# Substitutions in a minibinder against a flavin reductase domain protein

The target was the FMN-binding flavin reductase domain protein from Beutenbergiaceae.

Target sequence: MRPAPEDGDAVPGSVDADAYRDAVARLAGGVAVVTARSGTGVDHAVVTTSVVSASLDPPLVLFVLHADSRVNDLVGVGRTWAVSVVTARAAPAVAWLSEPGRPGLGQLTGIAHHAGAASGAALLDAAAAWVECRTRWVRGAGDHDVVVGDVLAVHLGDGSDGALVHRLGRVLPAP

Starting binder sequence: MKFTEKEFYEKYRFIIVTLLEKGLGNAEAFLDDVAAVFRRIRSEDGRRALERVLREIMASRFFR

The predicted pose of the binder on its target:
Amino acid sequence: MRPAPEDGDAVPGSVDADAYRDAVARLAGGVAVVTARSGTGVDHAVVTTSVVSASLDPPLVLFVLHADSRVNDLVGVGRTWAVSVVTARAAPAVAWLSEPGRPGLGQLTGIAHHAGAASGAALLDAAAAWVECRTRWVRGAGDHDVVVGDVLAVHLGDGSDGALVHRLGRVLPAP
Amino acid sequence: MKFTEKEFYEKYRFIIVTLLEKGLGNAEAFLDDVAAVFRRIRSEDGRRALERVLREIMASRFFR
């Protein structure tokens, strides 16, 4: 008679962090760039795969942001920001904006963008759609914050340039 | 995606030159942020590139 496998029950806080990271890396995620402008007029951007439509009525969008992100202070309740649903043409910009060593000033230098009329936030030109938002609420979730925004404005591009998808630590074009 | 030292150099240099075109105050604000940038760099290529750009800028300012 073969003994049963000796798997212990998972204990909260005992999960291998690398195994968890590997598991979530297999979930394909659409790439977006969240932008916000500081009170002194400085543009900040963060690349994320966490943008989700949270509600259609009222229109709400959600994303998740590391608590240590420079953008974190710019997306508090009542602050405005924007989501650029980037196309494959944005791959070089996404690569740079993902570098931890990028400066706090000039993040969008060399990246084509224009200001959103509703939010004041930068809208990246290489996008298929843009959503301008105001934060409704923020909730902590471990080392991240969940940010939910009211949608102030929506813009659509021509839709012909595909998307970027993150999977297994790679950013790749998709139709 | 992994940037080479040359690619890091071109990016950092382009940003700083653009800030200088907007005025010395913007370039000085970037230089004041340098310690935070170095703490975030995970790449030896990126560190060497930024160090090179900074040396070139500081040498130019000191020799004028």

All structures and changes in binding came from computational prediction, not from laboratory measurement.

## A36D

The first candidate carried A36D, in the binder's second helix, and its predicted binding was far stronger than that of the starting design. Ala36 had made no consistent contact, whereas Asp36 formed a salt bridge with target Arg70. Nearby, binder Asp33 settled against target Gly104 and Leu105 and gained a hydrogen bond to the Leu105 backbone, while binder Phe30 lost touch with target Pro103. The new charge pair probably helped seat the helix against this target loop. The candidate became the template, the best design so far and the basis for further substitutions.

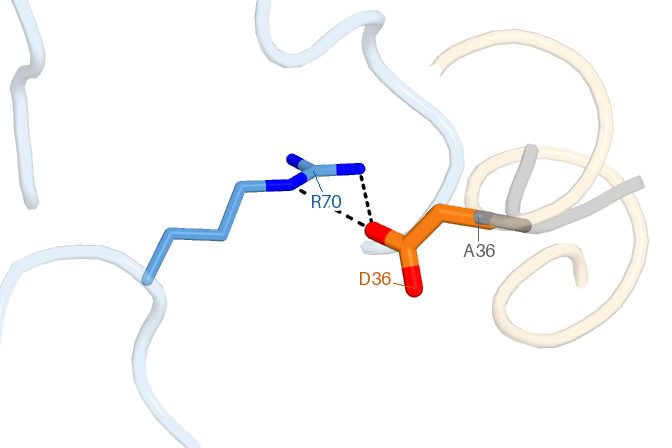
A36D and target Arg70, with the old side chain in gray, the new one in orange and the target residue in blue. In every panel, a dashed line is a polar contact in that particular model; the description keeps to bonds found in a majority of the models.

## D33P

D33P, in the same helix, made predicted binding far weaker than the template's. Asp33 had rested against target Pro103, Gly104 and Leu105, hydrogen bonding to the backbone of the last two. The proline candidate could not be placed reliably on the target. Proline's side chain cannot form those bonds and tends to distort a helix, and either effect may have contributed.

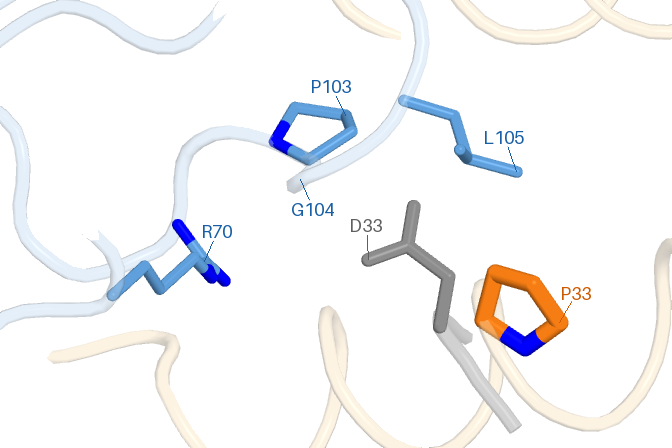
D33P laid onto the template's pose, with target Arg70, Pro103, Gly104 and Leu105.

## M1Y

Predicted binding was much weaker with M1Y, at the binder's N-terminus. Met1 had touched target Ala95 in the starting design but had no persistent partner in the template. With tyrosine, the binder's position became uncertain. The contacts did not explain so large a loss, and methionine stayed.

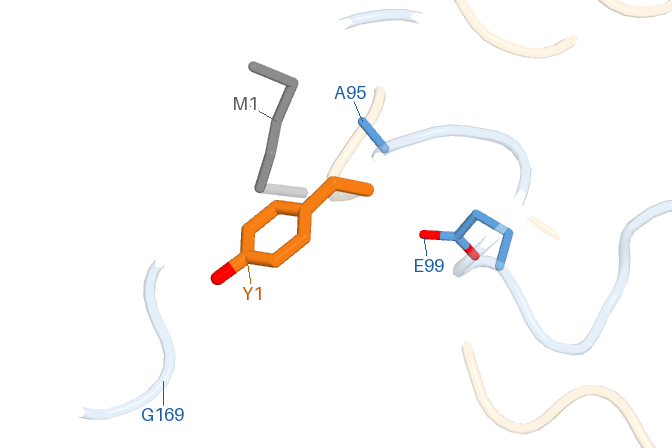
M1Y laid onto the template's pose, with target Ala95, Glu99 and Gly169.

## I16Y

In the binder's first helix, I16Y strengthened predicted binding. Ile16 had not engaged the target consistently, but Tyr16 lay against target Pro103, and binder Leu19 gained contact with target Gly106. Aromatic rings often pair well with proline rings, so the longer side chain plausibly reached a surface that isoleucine could not. This candidate became the template, keeping A36D.

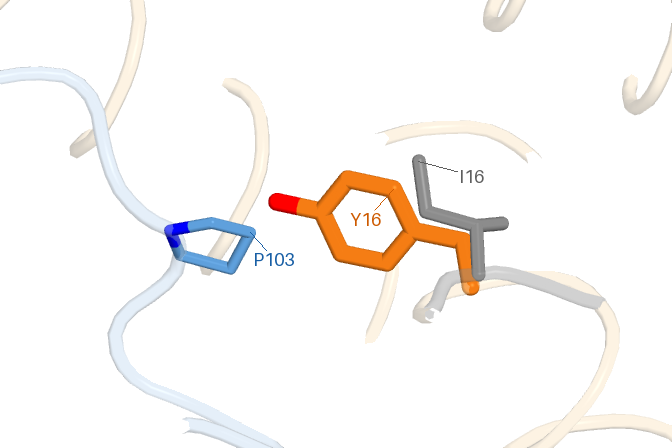
I16Y and target Pro103.

## R40I

The second-helix substitution R40I left predicted binding far weaker. Binder Arg40 had lain against target Arg70, putting two positive charges close together. Removing one might have seemed helpful, yet the isoleucine candidate had no dependable binding arrangement. Arginines can stack their flat guanidinium groups, especially when a nearby carboxylate offsets the charge, and binder Asp36 may have played that part.

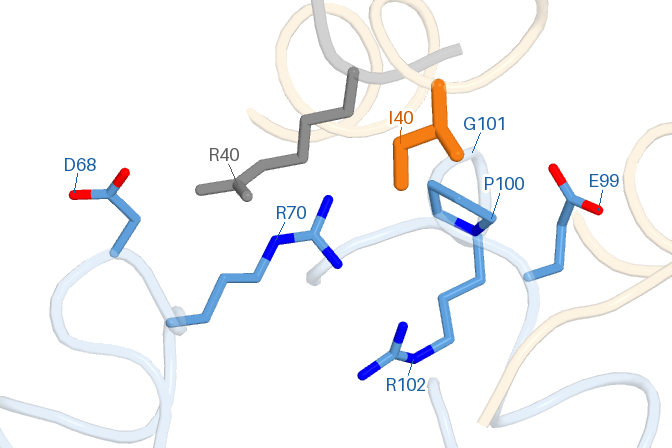
R40I laid onto the template's pose, with target Asp68, Arg70 and Glu99 through Arg102.

## R40Y

With R40Y at the same position, predicted binding was also far weaker than the template's. Tyr40 neither kept the contact with target Arg70 nor found another lasting partner, and the binder shifted on the target. Since neither a branched nor an aromatic replacement served, arginine's reach or polar tip probably mattered. Arg40 was retained.

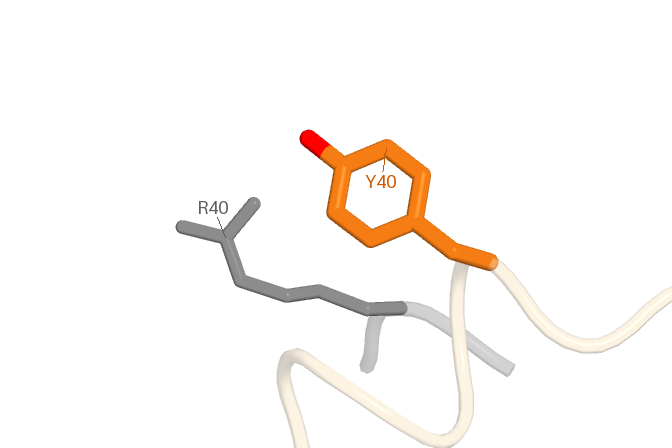
R40Y, with the template binder laid onto the candidate's pose.

## Y12M

Y12M, in the first helix, greatly weakened predicted binding. Tyr12 had fitted against target Trp96, Gly101 and Pro103 and formed a hydrogen bond to the Gly101 backbone. No trustworthy placement emerged for the methionine candidate. Methionine is hydrophobic but has neither a ring nor a hydroxyl, and this substitution could not show which was missed more.

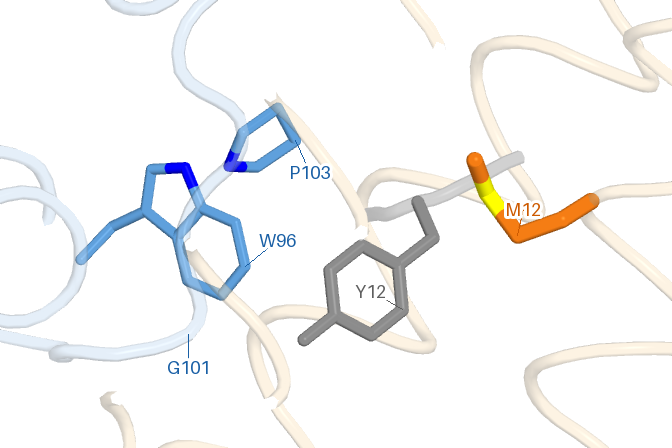
Y12M laid onto the template's pose, with target Trp96, Gly101 and Pro103.

## I15V

One helical turn along, I15V gave far weaker predicted binding. Ile15 had nestled among target Trp96, Pro103, Gly106 and Thr109, and with valine the prediction no longer settled on a convincing complex. Valine is only one carbon smaller, which suggested that this site needed to be filled closely.

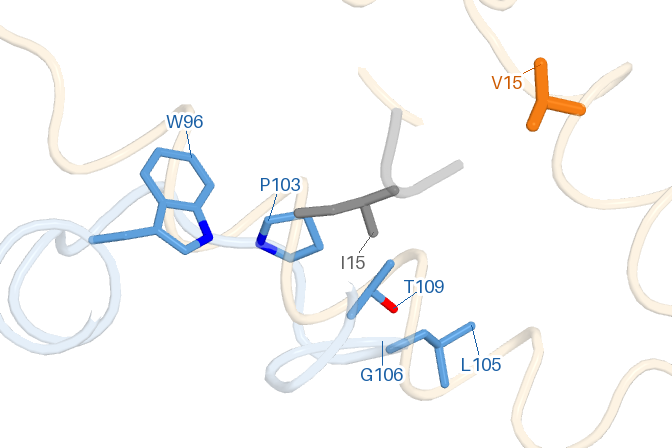
I15V laid onto the template's pose, with target Trp96, Pro103, Leu105, Gly106 and Thr109.

## G25I

Predicted binding grew stronger with G25I, in the loop between the binder's first two helices. Gly25, which has no side chain, had made no regular contact, while Ile25 reached target Leu105. Pairing these aliphatic side chains probably extended the hydrophobic interface. The candidate became the template, now carrying I16Y/G25I/A36D.

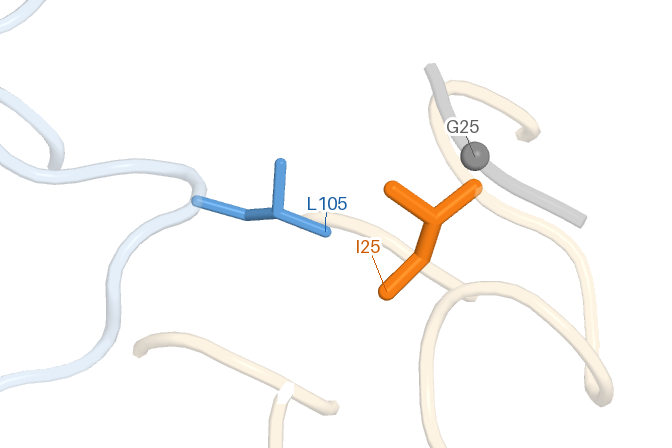
G25I and target Leu105.

## F14R

F14R, in the first helix, left predicted binding about the same. Phe14 had leaned on target Thr109 and Gly110, and Arg14 kept only the Thr109 contact. Arginine's aliphatic stem may have stood in adequately for the ring. With no clear advantage, the substitution was not carried forward.

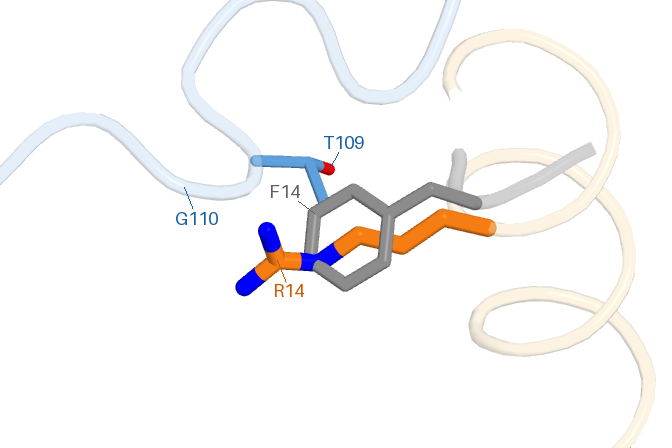
F14R with target Thr109 and Gly110.

## F3N

The candidate with F3N, in the binder's N-terminal loop, showed weaker predicted binding. Phe3 had rested on Ala95 and Trp96 in a target helix, whereas Asn3 only grazed target Trp96 and Glu99. A small polar amide was probably a poor cover for this nonpolar patch.

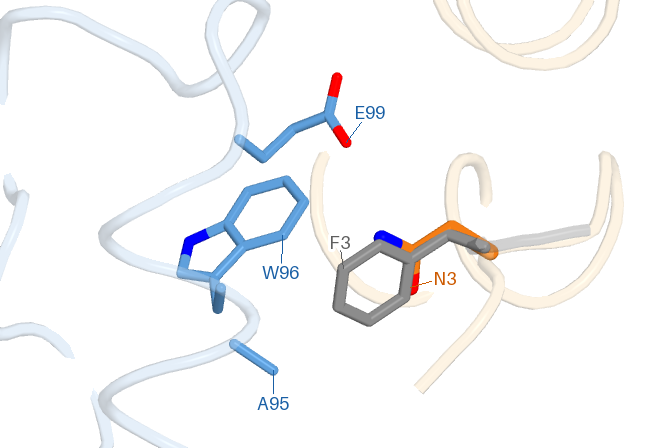
F3N with target Ala95, Trp96 and Glu99.

## F8M

Predicted binding hardly changed with F8M, in the first helix. Like Phe8, Met8 sat against target Trp96 and Glu99, and binder Phe3 gained a contact with Glu99. A flexible hydrophobic side chain apparently served as well as a ring here. The template kept Phe8.

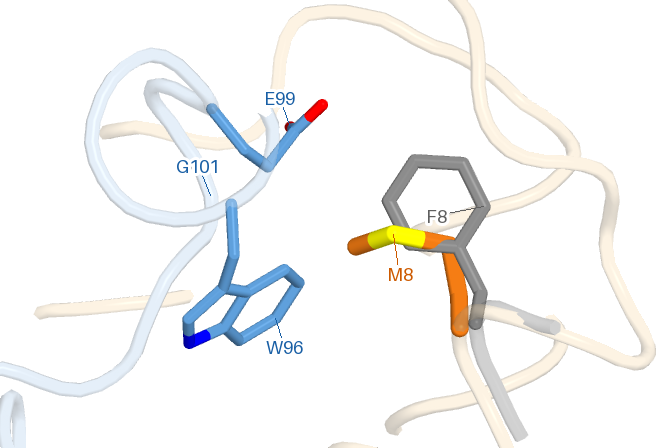
F8M with target Trp96, Glu99 and Gly101.

## R42Q

R42Q, in the loop after the binder's second helix, made no appreciable difference to predicted binding. Both arginine and glutamine lay against target Pro100, suggesting that this contact did not depend on a positive charge. The template stayed as it was.

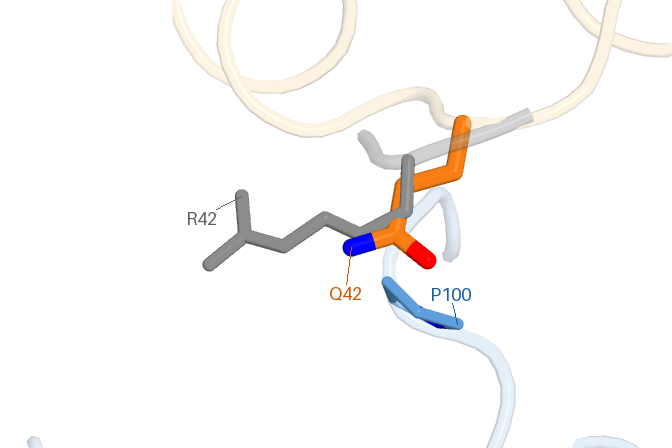
R42Q and target Pro100.

## T18N

With T18N, in the first helix, predicted binding held level. Asn18 preserved threonine's contact with target Thr109, and binder Met1 came to rest on target Ala95. Either small polar residue seemed adequate at this position, and Thr18 was kept.

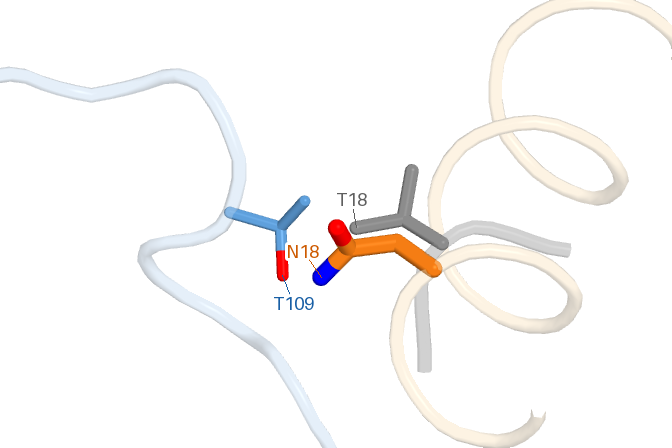
T18N and target Thr109.

## A29M

The A29M candidate, altered in the second helix, roughly matched the template in predicted binding. Ala29 had merely brushed target Leu105, and Met29 did no more. The added hydrophobic bulk apparently found no further surface to cover, and it was not adopted.

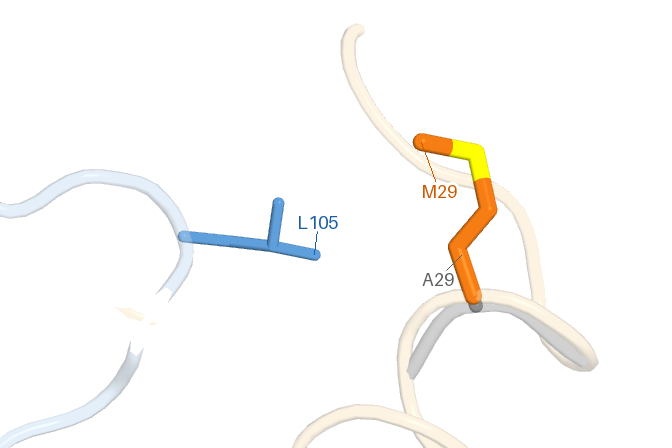
A29M and target Leu105.

## R42E

Reversing a charge in the binder's loop with R42E left predicted binding essentially unchanged. Glu42 met target Pro100 as arginine and glutamine had. Positive, neutral and negative side chains all fared alike, perhaps because their shared methylene stem supplied the contact. Arg42 remained.

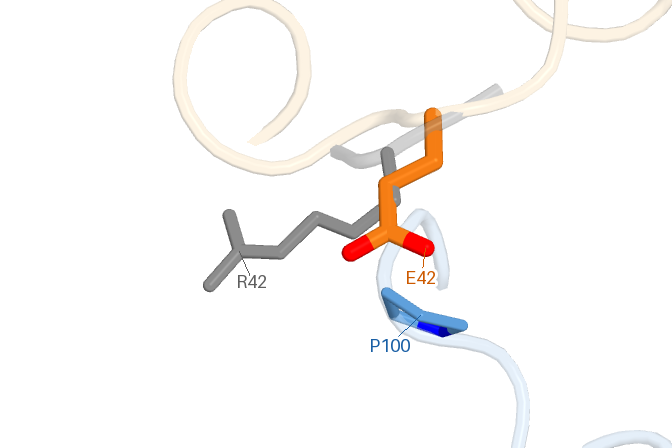
R42E and target Pro100.

## I25V

Predicted binding was about the same after I25V, in the loop between the helices. Val25 still reached target Leu105. The same shortening had been very costly at binder position 15, so the fit here was probably less exacting. The template kept Ile25.

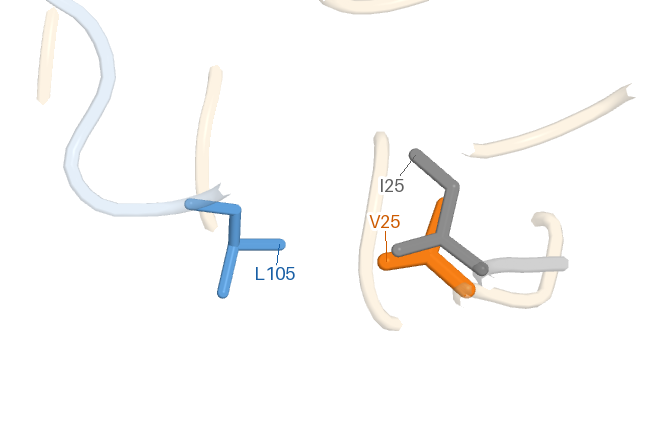
I25V and target Leu105.

## V37Q

V37Q, in the second helix, made predicted binding far weaker. Val37 had sat against target Gly101 and Pro103. Gln37 kept those contacts, added target Arg102 and hydrogen bonded to the Gly101 backbone, but binder Tyr12 lost its own bond to that backbone. The longer polar side chain may have displaced a better interaction while being costly to bury.

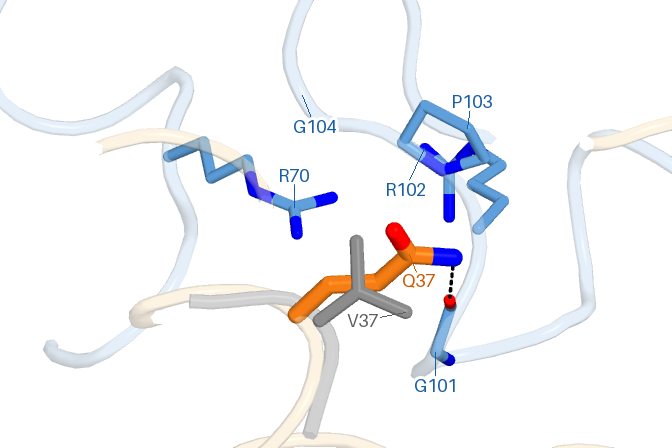
V37Q with target Arg70 and Gly101 through Gly104.

## F3I

F3I, in the N-terminal loop, weakened predicted binding. Ile3 touched target Trp96 and Glu99 but lacked phenylalanine's contact with target Ala95. Both asparagine and isoleucine fell short at this position, suggesting that the ring's size or flat shape mattered beyond hydrophobicity alone.

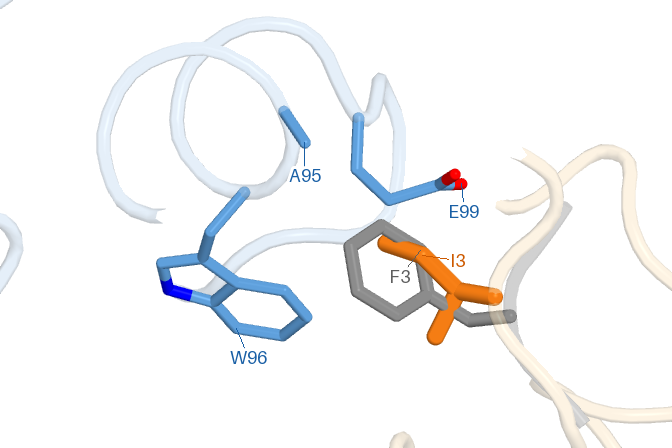
F3I with target Ala95, Trp96 and Glu99.

## I16Y/G25I/A36D

The best design overall carried I16Y/G25I/A36D. Its predicted binding was far stronger than that of the starting design, and its interface was modelled with confidence.

Final binder sequence: MKFTEKEFYEKYRFIYVTLLEKGLINAEAFLDDVADVFRRIRSEDGRRALERVLREIMASRFFR

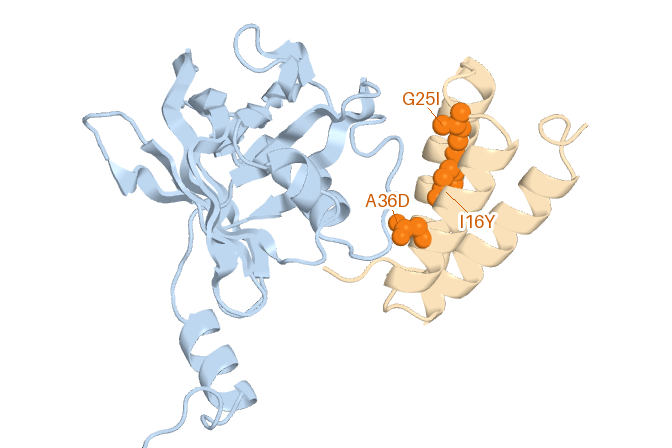
The whole final complex, with the target in pale blue, the binder in pale orange and the I16Y/G25I/A36D side chains as orange spheres.

## What the predictions favored

The predictions favored a binder that fitted closely around the target loop from Gly101 to Gly106 and covered target Trp96. At the center were binder Tyr12, with its ring and its hydrogen bond to the target backbone, a full-sized Ile15, a compact nonpolar Val37, and Asp33, bonded to the backbone of target Gly104 and Leu105. Facing target Arg70, they favored an acidic residue at binder position 36 together with arginine at 40.

Around that center, the preferred binder side chains were an aromatic ring at 16 against target Pro103, a branched hydrophobic residue at 25 against target Leu105, and phenylalanine at 3 over target Ala95 and Trp96. Binder positions 8, 14, 18, 29 and 42 tolerated the replacements tried, without clear gain.

The changes to avoid, according to the predictions, were proline at binder position 33, a shorter side chain at 15, glutamine at 37, tyrosine at 1, loss of the aromatic residue at 3 or 12, and replacement of Arg40 merely because it sat near a like charge.